Mutations in an antibody Fv against an anti-anti-sigma regulatory factor

The target was the anti-anti-sigma regulatory factor (antagonist of anti-sigma factor) from Desulfobacteraceae.

Target sequence: MVSKNQDKDGNLVMKIEGSLSAYDVGELKNRLLTGLTNYQGIVFDINGVTDCDTLGVQLLLSAKKTADKLNKTFHITGYSQSIQDAVTGVGLKAEDFLCFSKEA

Starting Fv, with heavy (H:) and light (L:) chains each numbered sequentially: VH: EVQLVQSGAEVKKPGSSVKVSCKASGGNFRTDAISWVRQAPGQGLEWMGGIISLLGMANYAQKFQGRVTITADESTSTAYMELSSLRSEDTAVYYCARSGGLLFNFDSWGQGTLVTVSS VL: NFMLTQPHSVSESPGKTVTISCTRSSGSIGSSVVYWYQQRPGSAPTTVIYRDDKRPSGVPDRFSGSIDSSSNSASLTISGLKTEDEADYYCQSVDFDIDVAVFGGGTKLTVL

The predicted pose of the binder on its target:
Amino acid sequence: MVSKNQDKDGNLVMKIEGSLSAYDVGELKNRLLTGLTNYQGIVFDINGVTDCDTLGVQLLLSAKKTADKLNKTFHITGYSQSIQDAVTGVGLKAEDFLCFSKEA
Amino acid sequence: EVQLVQSGAEVKKPGSSVKVSCKASGGNFRTDAISWVRQAPGQGLEWMGGIISLLGMANYAQKFQGRVTITADESTSTAYMELSSLRSEDTAVYYCARSGGLLFNFDSWGQGTLVTVSS
Amino acid sequence: NFMLTQPHSVSESPGKTVTISCTRSSGSIGSSVVYWYQQRPGSAPTTVIYRDDKRPSGVPDRFSGSIDSSSNSASLTISGLKTEDEADYYCQSVDFDIDVAVFGGGTKLTVL
């Protein structure tokens, strides 16, 4: 199960273990939308992500876009080689994608 | 400044439905969070659910799932809460509350709408 | 699921200090932030403390919030009590397992 808590700024802190891929994208999308609706923003910890495909990358980009429209936080913290590989595999620079962390 | 004006008091029979409106002015209706909170006479506050119009999906407390519908009309800047299958214990003042995108922070409140359910 | 328990009522004289407790029944009080609301008779609630210990603009600094992990509780402290502080006070937290706001039962503060 994904661990959740709330930080002092009111963000939902989500830690994902395992796969960010097609099998999980539908449920995770709903959790991200609920988080952006109910909380000041989301801090998404990727340290436990071991597999990521193009749909996983699109989900993170879509969540960031939605958060920006709402003037809410969406930060990515931690490191995942799988996410880095998937980001570069779709032609994005990892530094542009993974620099969401802590800066708003 | 954000202002929230609610529809007037209602008297309803058990088994019927009520729809309370909450017209917003000021702020950004599309991205602001609108929550519904009720208070039974002499009792505390109870969160029912809320919506951000831009997302189009309401969130509900489990207790009210299946009986409550929360919607938003951007063209009139009005949110609605409809509660069905009314019981006497649903007698309460129903508040809408707005925050700058945070459903669980209630920083602007409507005046309240008394709904009385009596047989 | 957790509950937030507040004393039903407290009273104190003008100029004195009162503390209203808010105890969480299960799980850690520190796992989510705490808000405090003031509700005067016949009025909608207003926020006096957000995110544990912060005051909105316009709220006097004699209002303060704190968290005590050892008793698993939050507290609202009002110093230099004034008669206009007479109101009901509610704590609120979030149950992020079921995504709901959880309110305490409320505390009636009587001044003198």

All structures and binding effects described here were predicted by computation, not measured.

1. The first design carried L:Val33→Phe in CDR-L1. In the starting Fv, which served as the initial reference, the valine packed against target Gln6 and Lys8, and its backbone hydrogen-bonded to Gln6. The mutation was predicted to be harmful and was dropped. No reliable model of the complex emerged, though a phenyl ring may simply have been too large for this site.

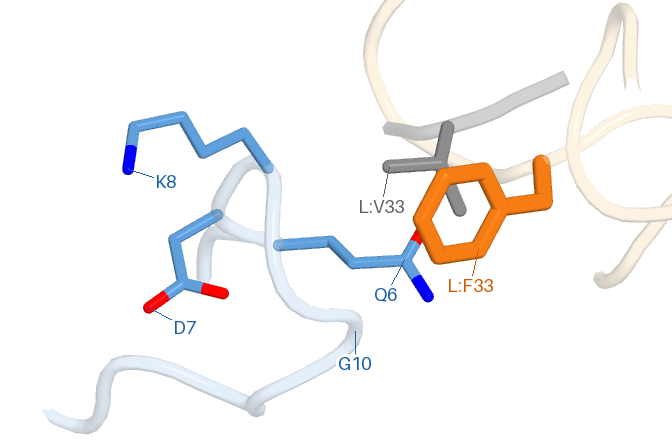
L:Val33→Phe beside target Gln6, Asp7 and Lys8, with the old side chain in gray, the new one in orange and target residues in blue. Here and below, any dashes link polar atoms that lie close in one sampled model; some don't hold up in repeat predictions, and the text doesn't count them.

2. H:Phe104→Leu replaced a CDR-H3 ring that rested on target Asn38 and Tyr39. This design was expected to be a stronger binder and became the reference. The leucine lay against target Tyr39 and Gln40, and new hydrogen bonds joined H:Asn59 to target Asn38, the H:Gly100 backbone to target Lys72, and the backbones of H:Leu102 and target Thr37. L:Asp99 lost its packing against target Thr34. The smaller side chain probably let the loop settle closer while keeping a hydrophobic contact.

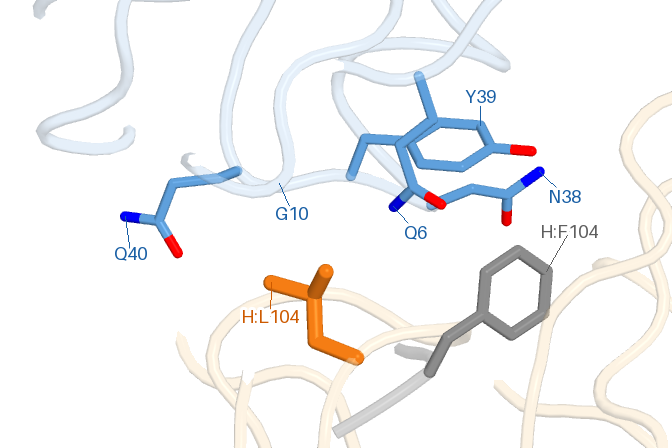
H:Phe104→Leu with target Asn38, Tyr39 and Gln40.

3. L:Ser32→Gln lengthened a CDR-L1 residue that sat against target Gln6. The mutation was predicted to be harmless but no help, so the reference stayed. The glutamine only grazed target Gln6 and Lys8, while L:Ser31 and L:Arg51 lost their hydrogen bonds to the target backbone at Gln6 and Asp9, respectively. The contacts did not explain why those losses were tolerated.

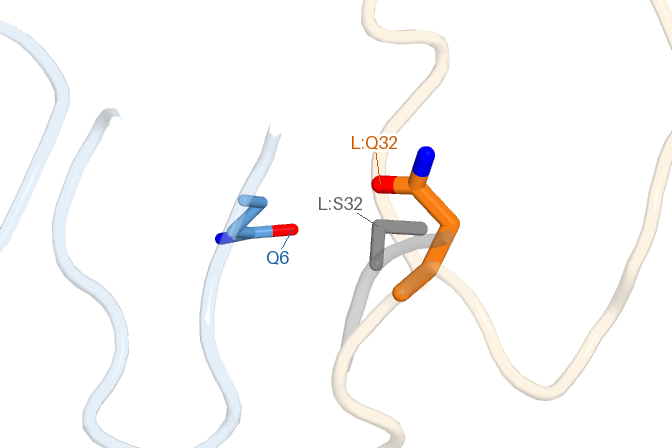
L:Ser32→Gln next to target Gln6.

4. This design combined H:Gly100→Gln in CDR-H3 with L:Val94→Gln in CDR-L3. The glycine backbone had hydrogen-bonded to target Lys72, and the valine had packed against target Tyr39. The design was expected to bind about as well as the reference, and neither mutation was kept. H:Gln100 retained the backbone bond and added a hydrogen bond to target Gln40, while L:Gln94 traded its packing for a hydrogen bond to target Gln6. Both mutations may have been neutral, or their effects may have cancelled.

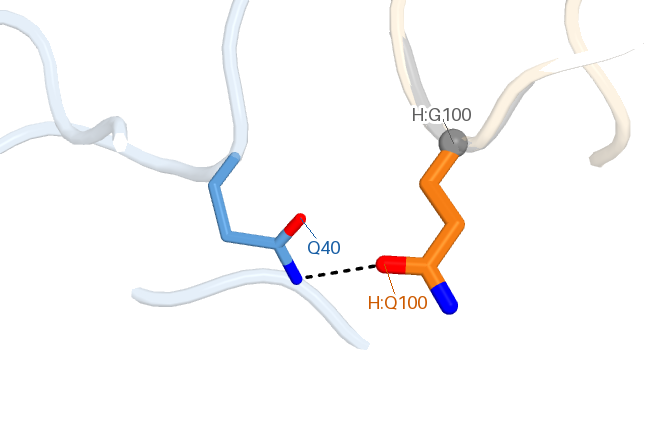
H:Gly100→Gln with target Gln40.

5. H:Leu102→Tyr altered a CDR-H3 residue that both packed against target Thr37 and Asn38 and paired with their backbone through hydrogen bonds. A weaker binder was expected, and the leucine stayed. The tyrosine lay against target Tyr39 and Gln40 instead, without that pairing. The bond to target Lys72 passed from H:Gly100 to H:Gly101, and H:Leu103 and H:Leu104 lost their packing against target Tyr39 and Gln40, respectively. Accommodating the ring apparently displaced the loop.

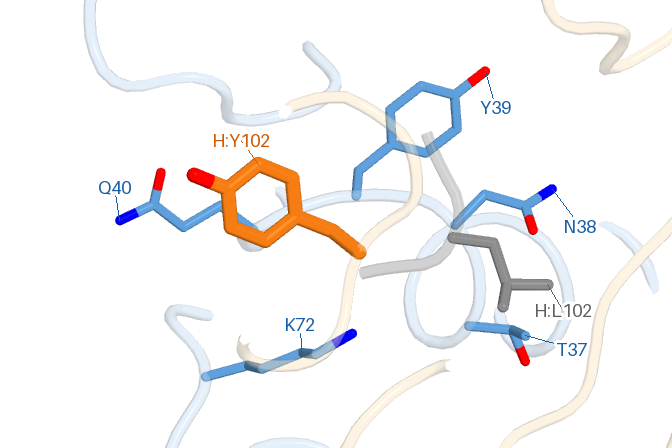
H:Leu102→Tyr among target Thr37, Asn38, Tyr39, Gln40 and Lys72.

6. L:Asp99→Pro changed a CDR-L3 residue that only brushed target Lys4, Thr34, Asn38 and Tyr39 in the reference. It was predicted to be very harmful and was discarded. The complex could not be modelled with confidence. Proline removed the negative charge and restricted the backbone, and either change could have been responsible.

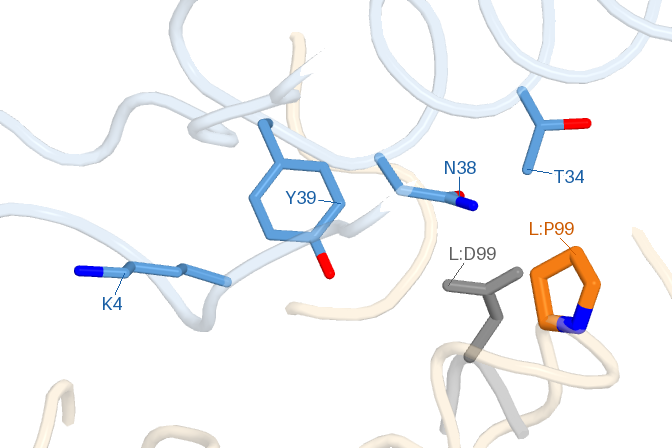
L:Asp99→Pro near target Lys4, Thr34, Asn38 and Tyr39.

7. L:Asp99→Leu replaced the same lightly contacting aspartate with a nonpolar residue of similar shape. The design was expected to be a much weaker binder, leaving the reference unchanged. Its position on the target was also uncertain. Since leucine lacks proline's backbone restriction, the simplest shared explanation was loss of the carboxylate, which suited the positive target Lys4 and its polar surroundings. Light contact did not make this residue dispensable.

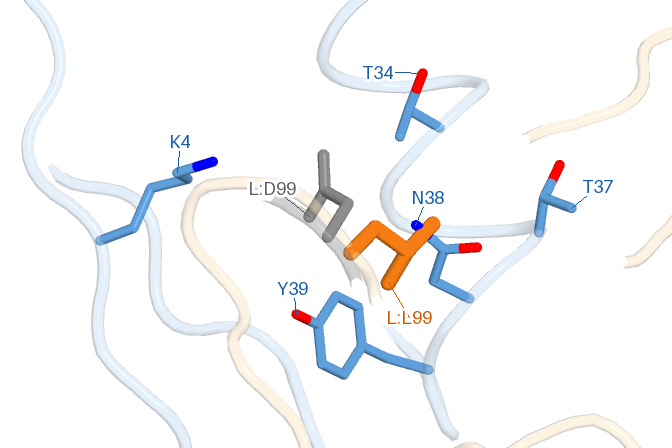
L:Asp99→Leu laid onto the reference pose, with target Lys4, Thr34, Asn38 and Tyr39.

8. H:Asn59→Asp converted a CDR-H2 amide, which hydrogen-bonded to target Asn38, into a carboxylate. The mutation was predicted to be strongly harmful and was not retained. No dependable structure was available to show why. Aspartate has nearly the shape of asparagine, so the likely causes were the missing hydrogen-bond donor or the cost of partly burying a charge.

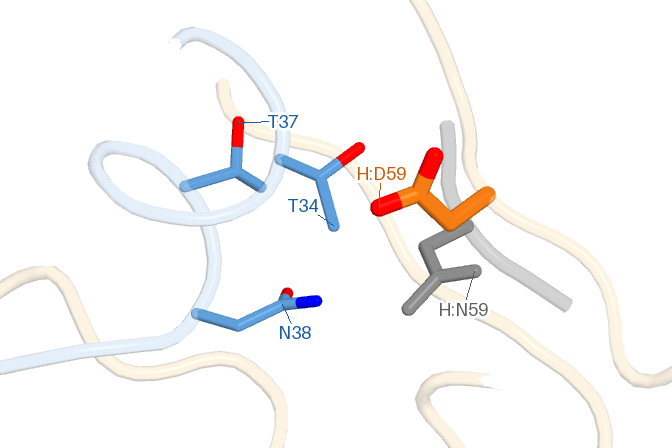
H:Asn59→Asp beside target Thr34, Thr37 and Asn38.

9. In CDR-L2, L:Arg51→Tyr removed an arginine that packed against target Asp9, formed a salt bridge with it and hydrogen-bonded to its backbone. A far weaker binder was expected, so the arginine remained. The new contacts could not be assigned reliably. Tyrosine presumably could replace neither the positive charge nor the flexible reach that suited this acidic loop residue.

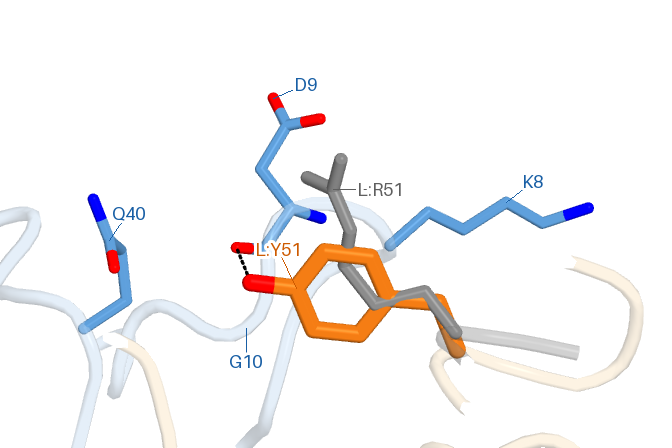
L:Arg51→Tyr with target Lys8, Asp9, Gly10 and Gln40.

10. L:Val33→Asn exchanged the CDR-L1 valine, which in this reference packed against target Lys8 and bonded through its backbone to target Gln6. The mutation was predicted to be harmless, with no advantage, and was not carried forward. The asparagine kept the backbone bond, packed against Gln6 and hydrogen-bonded to the backbone of target Asp7. Together with the phenylalanine result, this suggested that compact size mattered more here than hydrophobicity.

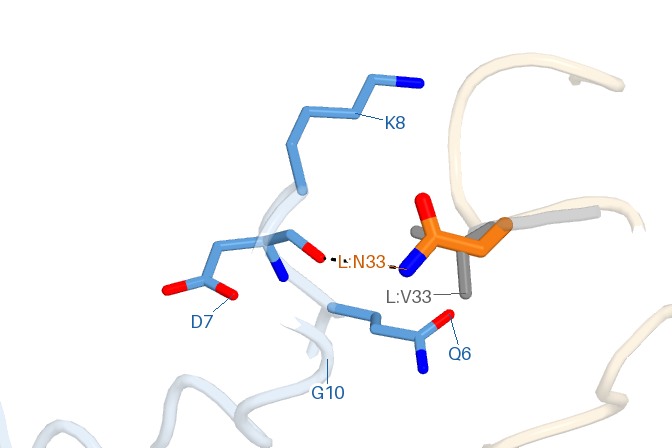
L:Val33→Asn alongside target Gln6, Asp7 and Lys8.

11. H:Gly100→Glu put an acidic side chain at the CDR-H3 position whose backbone bonded to target Lys72. It was predicted to be very harmful and was set aside. The model gave no trustworthy binding arrangement. Similarly sized glutamine had been tolerated in design 4, albeit alongside another mutation, so charge seemed a likelier cause than bulk.

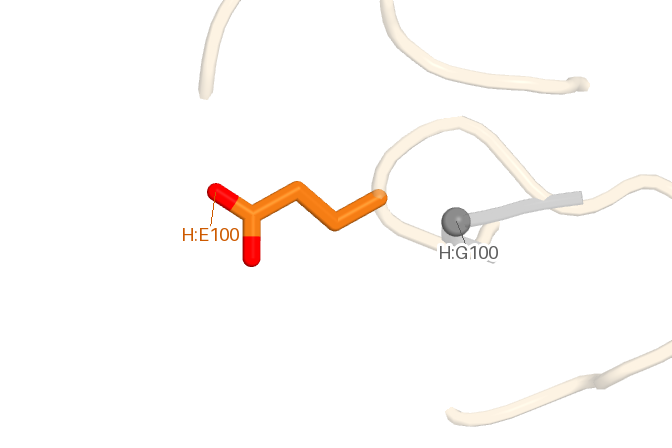
H:Gly100→Glu, with no target residue near enough to be drawn.

12. H:Gly101→Gln added a side chain to the next CDR-H3 glycine, which lightly touched target Thr37, Asn38, Tyr39 and Lys72. This design was expected to be a much weaker binder, and the glycine was kept. The Fv could not be placed confidently on the target. There may have been no room for the side chain, or the loop may have needed backbone angles that glycine adopts most easily.

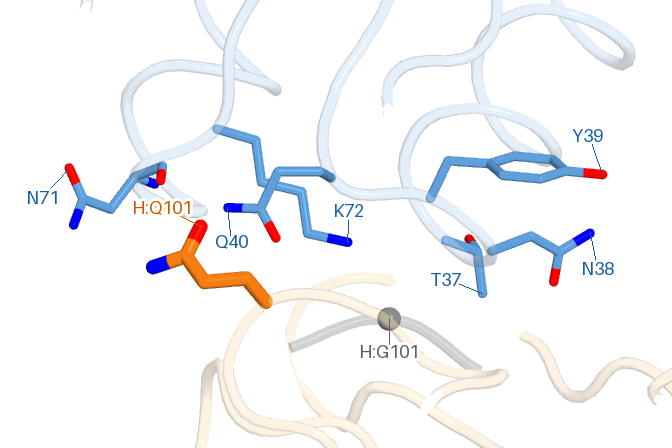
H:Gly101→Gln laid onto the reference pose, with target Thr37 through Gln40, Asn71 and Lys72.

13. H:Leu103→Val shortened a CDR-H3 residue that packed against target Asn38 and Tyr39 and bonded backbone to backbone with Asn38. The mutation was predicted to be harmful, and the reference stood. The valine contacted target Thr37, Asn38 and Tyr39 but lacked the backbone bond. H:Leu104 gained packing against target Asn38, whereas H:Gly100 lost its bond to target Lys72 and H:Leu102 lost both its bond and its packing with target Thr37. In this version of the loop, a β-branched residue seemed to disturb the backbone pairing.

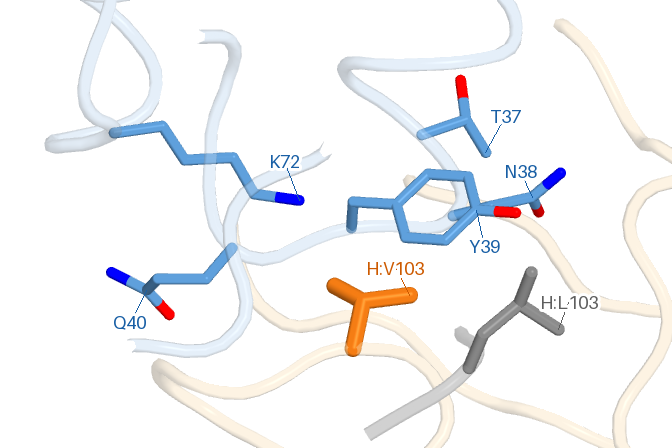
H:Leu103→Val with target Thr37 through Gln40 and Lys72, the old binder laid onto the new pose.

14. H:Leu102→Gly removed the side chain of the CDR-H3 leucine that packed against, and paired its backbone with, target Thr37 and Asn38. The mutation was predicted to be helpful and joined H:Phe104→Leu in a new reference. The glycine itself made only glancing contacts, but H:Gly101 now paired with the backbone of target Gln40, and H:Leu103 gained backbone pairing and packing with target Thr37. H:Gly100 lost its bond to target Lys72, and H:Leu103 and H:Leu104 no longer packed against target Tyr39 and Gln40, respectively. Glycine probably freed its neighbors to fit the target backbone, consistent with the opposite outcome for bulky tyrosine.

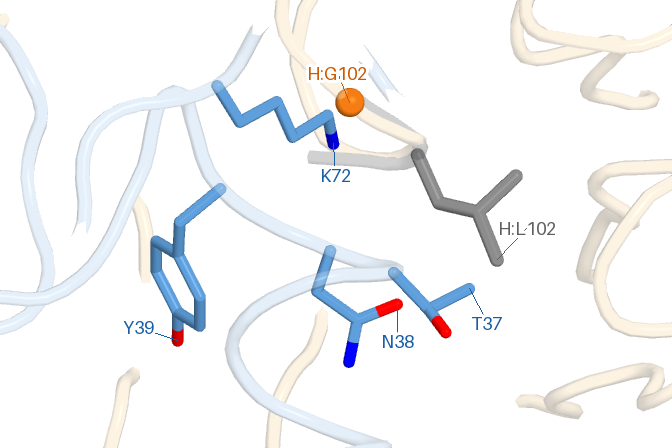
H:Leu102→Gly near target Thr37, Asn38, Tyr39 and Lys72.

15. H:Leu103→Phe enlarged the CDR-H3 residue that now held target Thr37 and Asn38 through packing and backbone hydrogen bonds. The design was expected to be a far weaker binder and was rejected. The phenylalanine kept only the packing against Asn38. Elsewhere, L:Asp99 gained a salt bridge with target Lys4, and L:Arg51 lost a hydrogen bond to the backbone of target Lys8. The ring likely held the loop too far out for the backbones to pair.

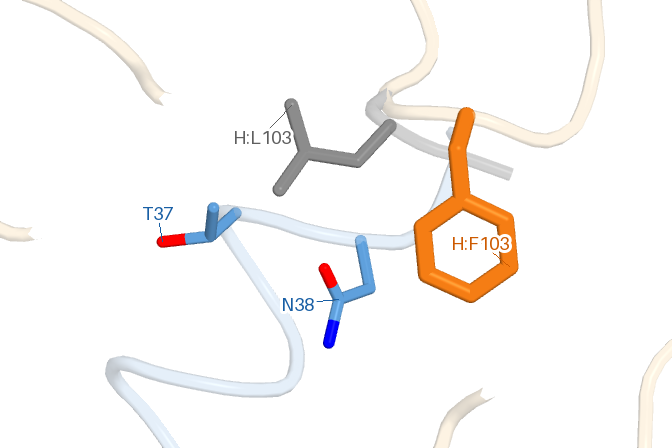
H:Leu103→Phe beside target Thr37 and Asn38.

16. This design paired H:Leu103→Val in CDR-H3 with L:Phe96→Tyr in CDR-L3. The leucine had packed and backbone-paired with target Thr37 and Asn38, while the phenylalanine had rested on target Lys4 and Asn5, its backbone bonded to Lys4. The combination was predicted to be helpful and became the reference. The valine kept the packing and the Thr37 bond, and the tyrosine added packing against target Tyr39 to the existing contacts. H:Leu55 reached target Leu36, and the L:Gly30 backbone bonded to target Lys8. H:Val103 and H:Leu104 lost backbone pairing with target Asn38, and L:Arg51 lost its bond to the target Lys8 backbone. Neither mutation could be credited alone. Valine had been predicted to be harmful in design 13, so either H:Gly102 may have changed what fitted beside it, or the tyrosine may have outweighed its cost.

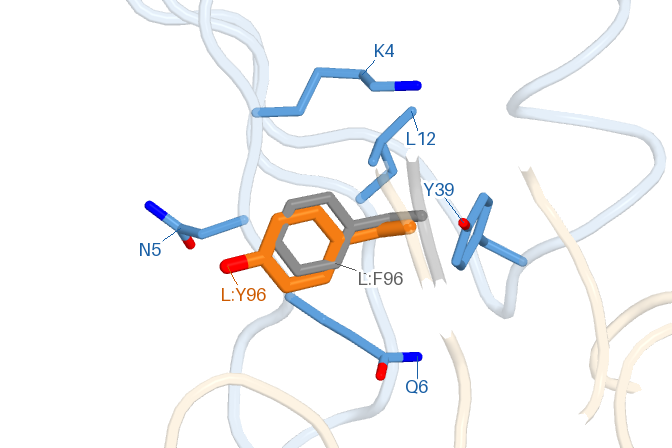
L:Phe96→Tyr with target Lys4, Asn5, Gln6, Leu12 and Tyr39.

Design 16 was the best overall, carrying H:Leu102→Gly, H:Leu103→Val, H:Phe104→Leu and L:Phe96→Tyr. It was expected to be a much stronger binder than the starting Fv, and its interface was modelled with confidence.

Final sequence: VH: EVQLVQSGAEVKKPGSSVKVSCKASGGNFRTDAISWVRQAPGQGLEWMGGIISLLGMANYAQKFQGRVTITADESTSTAYMELSSLRSEDTAVYYCARSGGGVLNFDSWGQGTLVTVSS VL: NFMLTQPHSVSESPGKTVTISCTRSSGSIGSSVVYWYQQRPGSAPTTVIYRDDKRPSGVPDRFSGSIDSSSNSASLTISGLKTEDEADYYCQSVDYDIDVAVFGGGTKLTVL

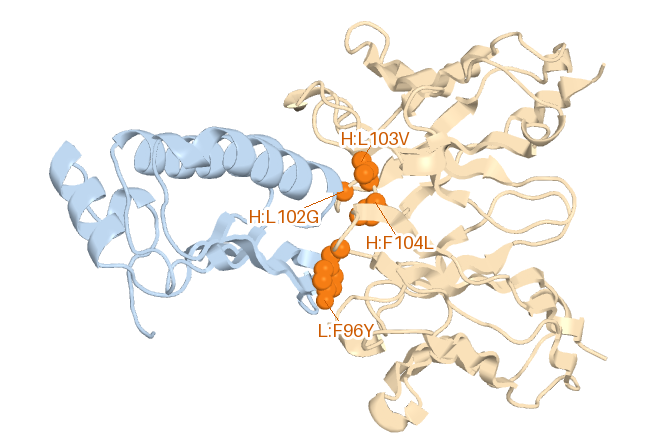
The final complex, with the target in pale blue, the binder in pale orange and the side chains that differ from the start as orange spheres.

The predictions favored a compact CDR-H3 whose backbone could pair with the target between Thr37 and Gln40. This meant glycine at H:101 and H:102, leucine at H:104, and an aliphatic residue at H:103, either leucine or, alongside H:Gly102 and L:Tyr96, valine. H:Thr31, H:Ile52, H:Leu54, H:Leu55 and H:Met57 supplied largely nonpolar packing against the target helices around Leu33, Thr37 and Leu70, although these positions were never varied.

In the light chain, the predictions favored complementary charges, with L:Arg51 facing target Asp9 and L:Asp99 facing target Lys4. In the final model, L:Asp99 formed a salt bridge with that lysine and a hydrogen bond to target Tyr39, and L:Asp52 paired with target Lys8. CDR-L1 held target Gln6 and Lys8 largely through its backbone, with a small residue such as valine or asparagine at L:33, while an aromatic ring at L:96 covered target Lys4 and Asn5.

The predictions argued against aromatic side chains at H:102 through H:104 or at L:33, acidic residues in place of H:Asn59 or H:Gly100, a long side chain at H:101, and removal of the charge at L:51 or L:99.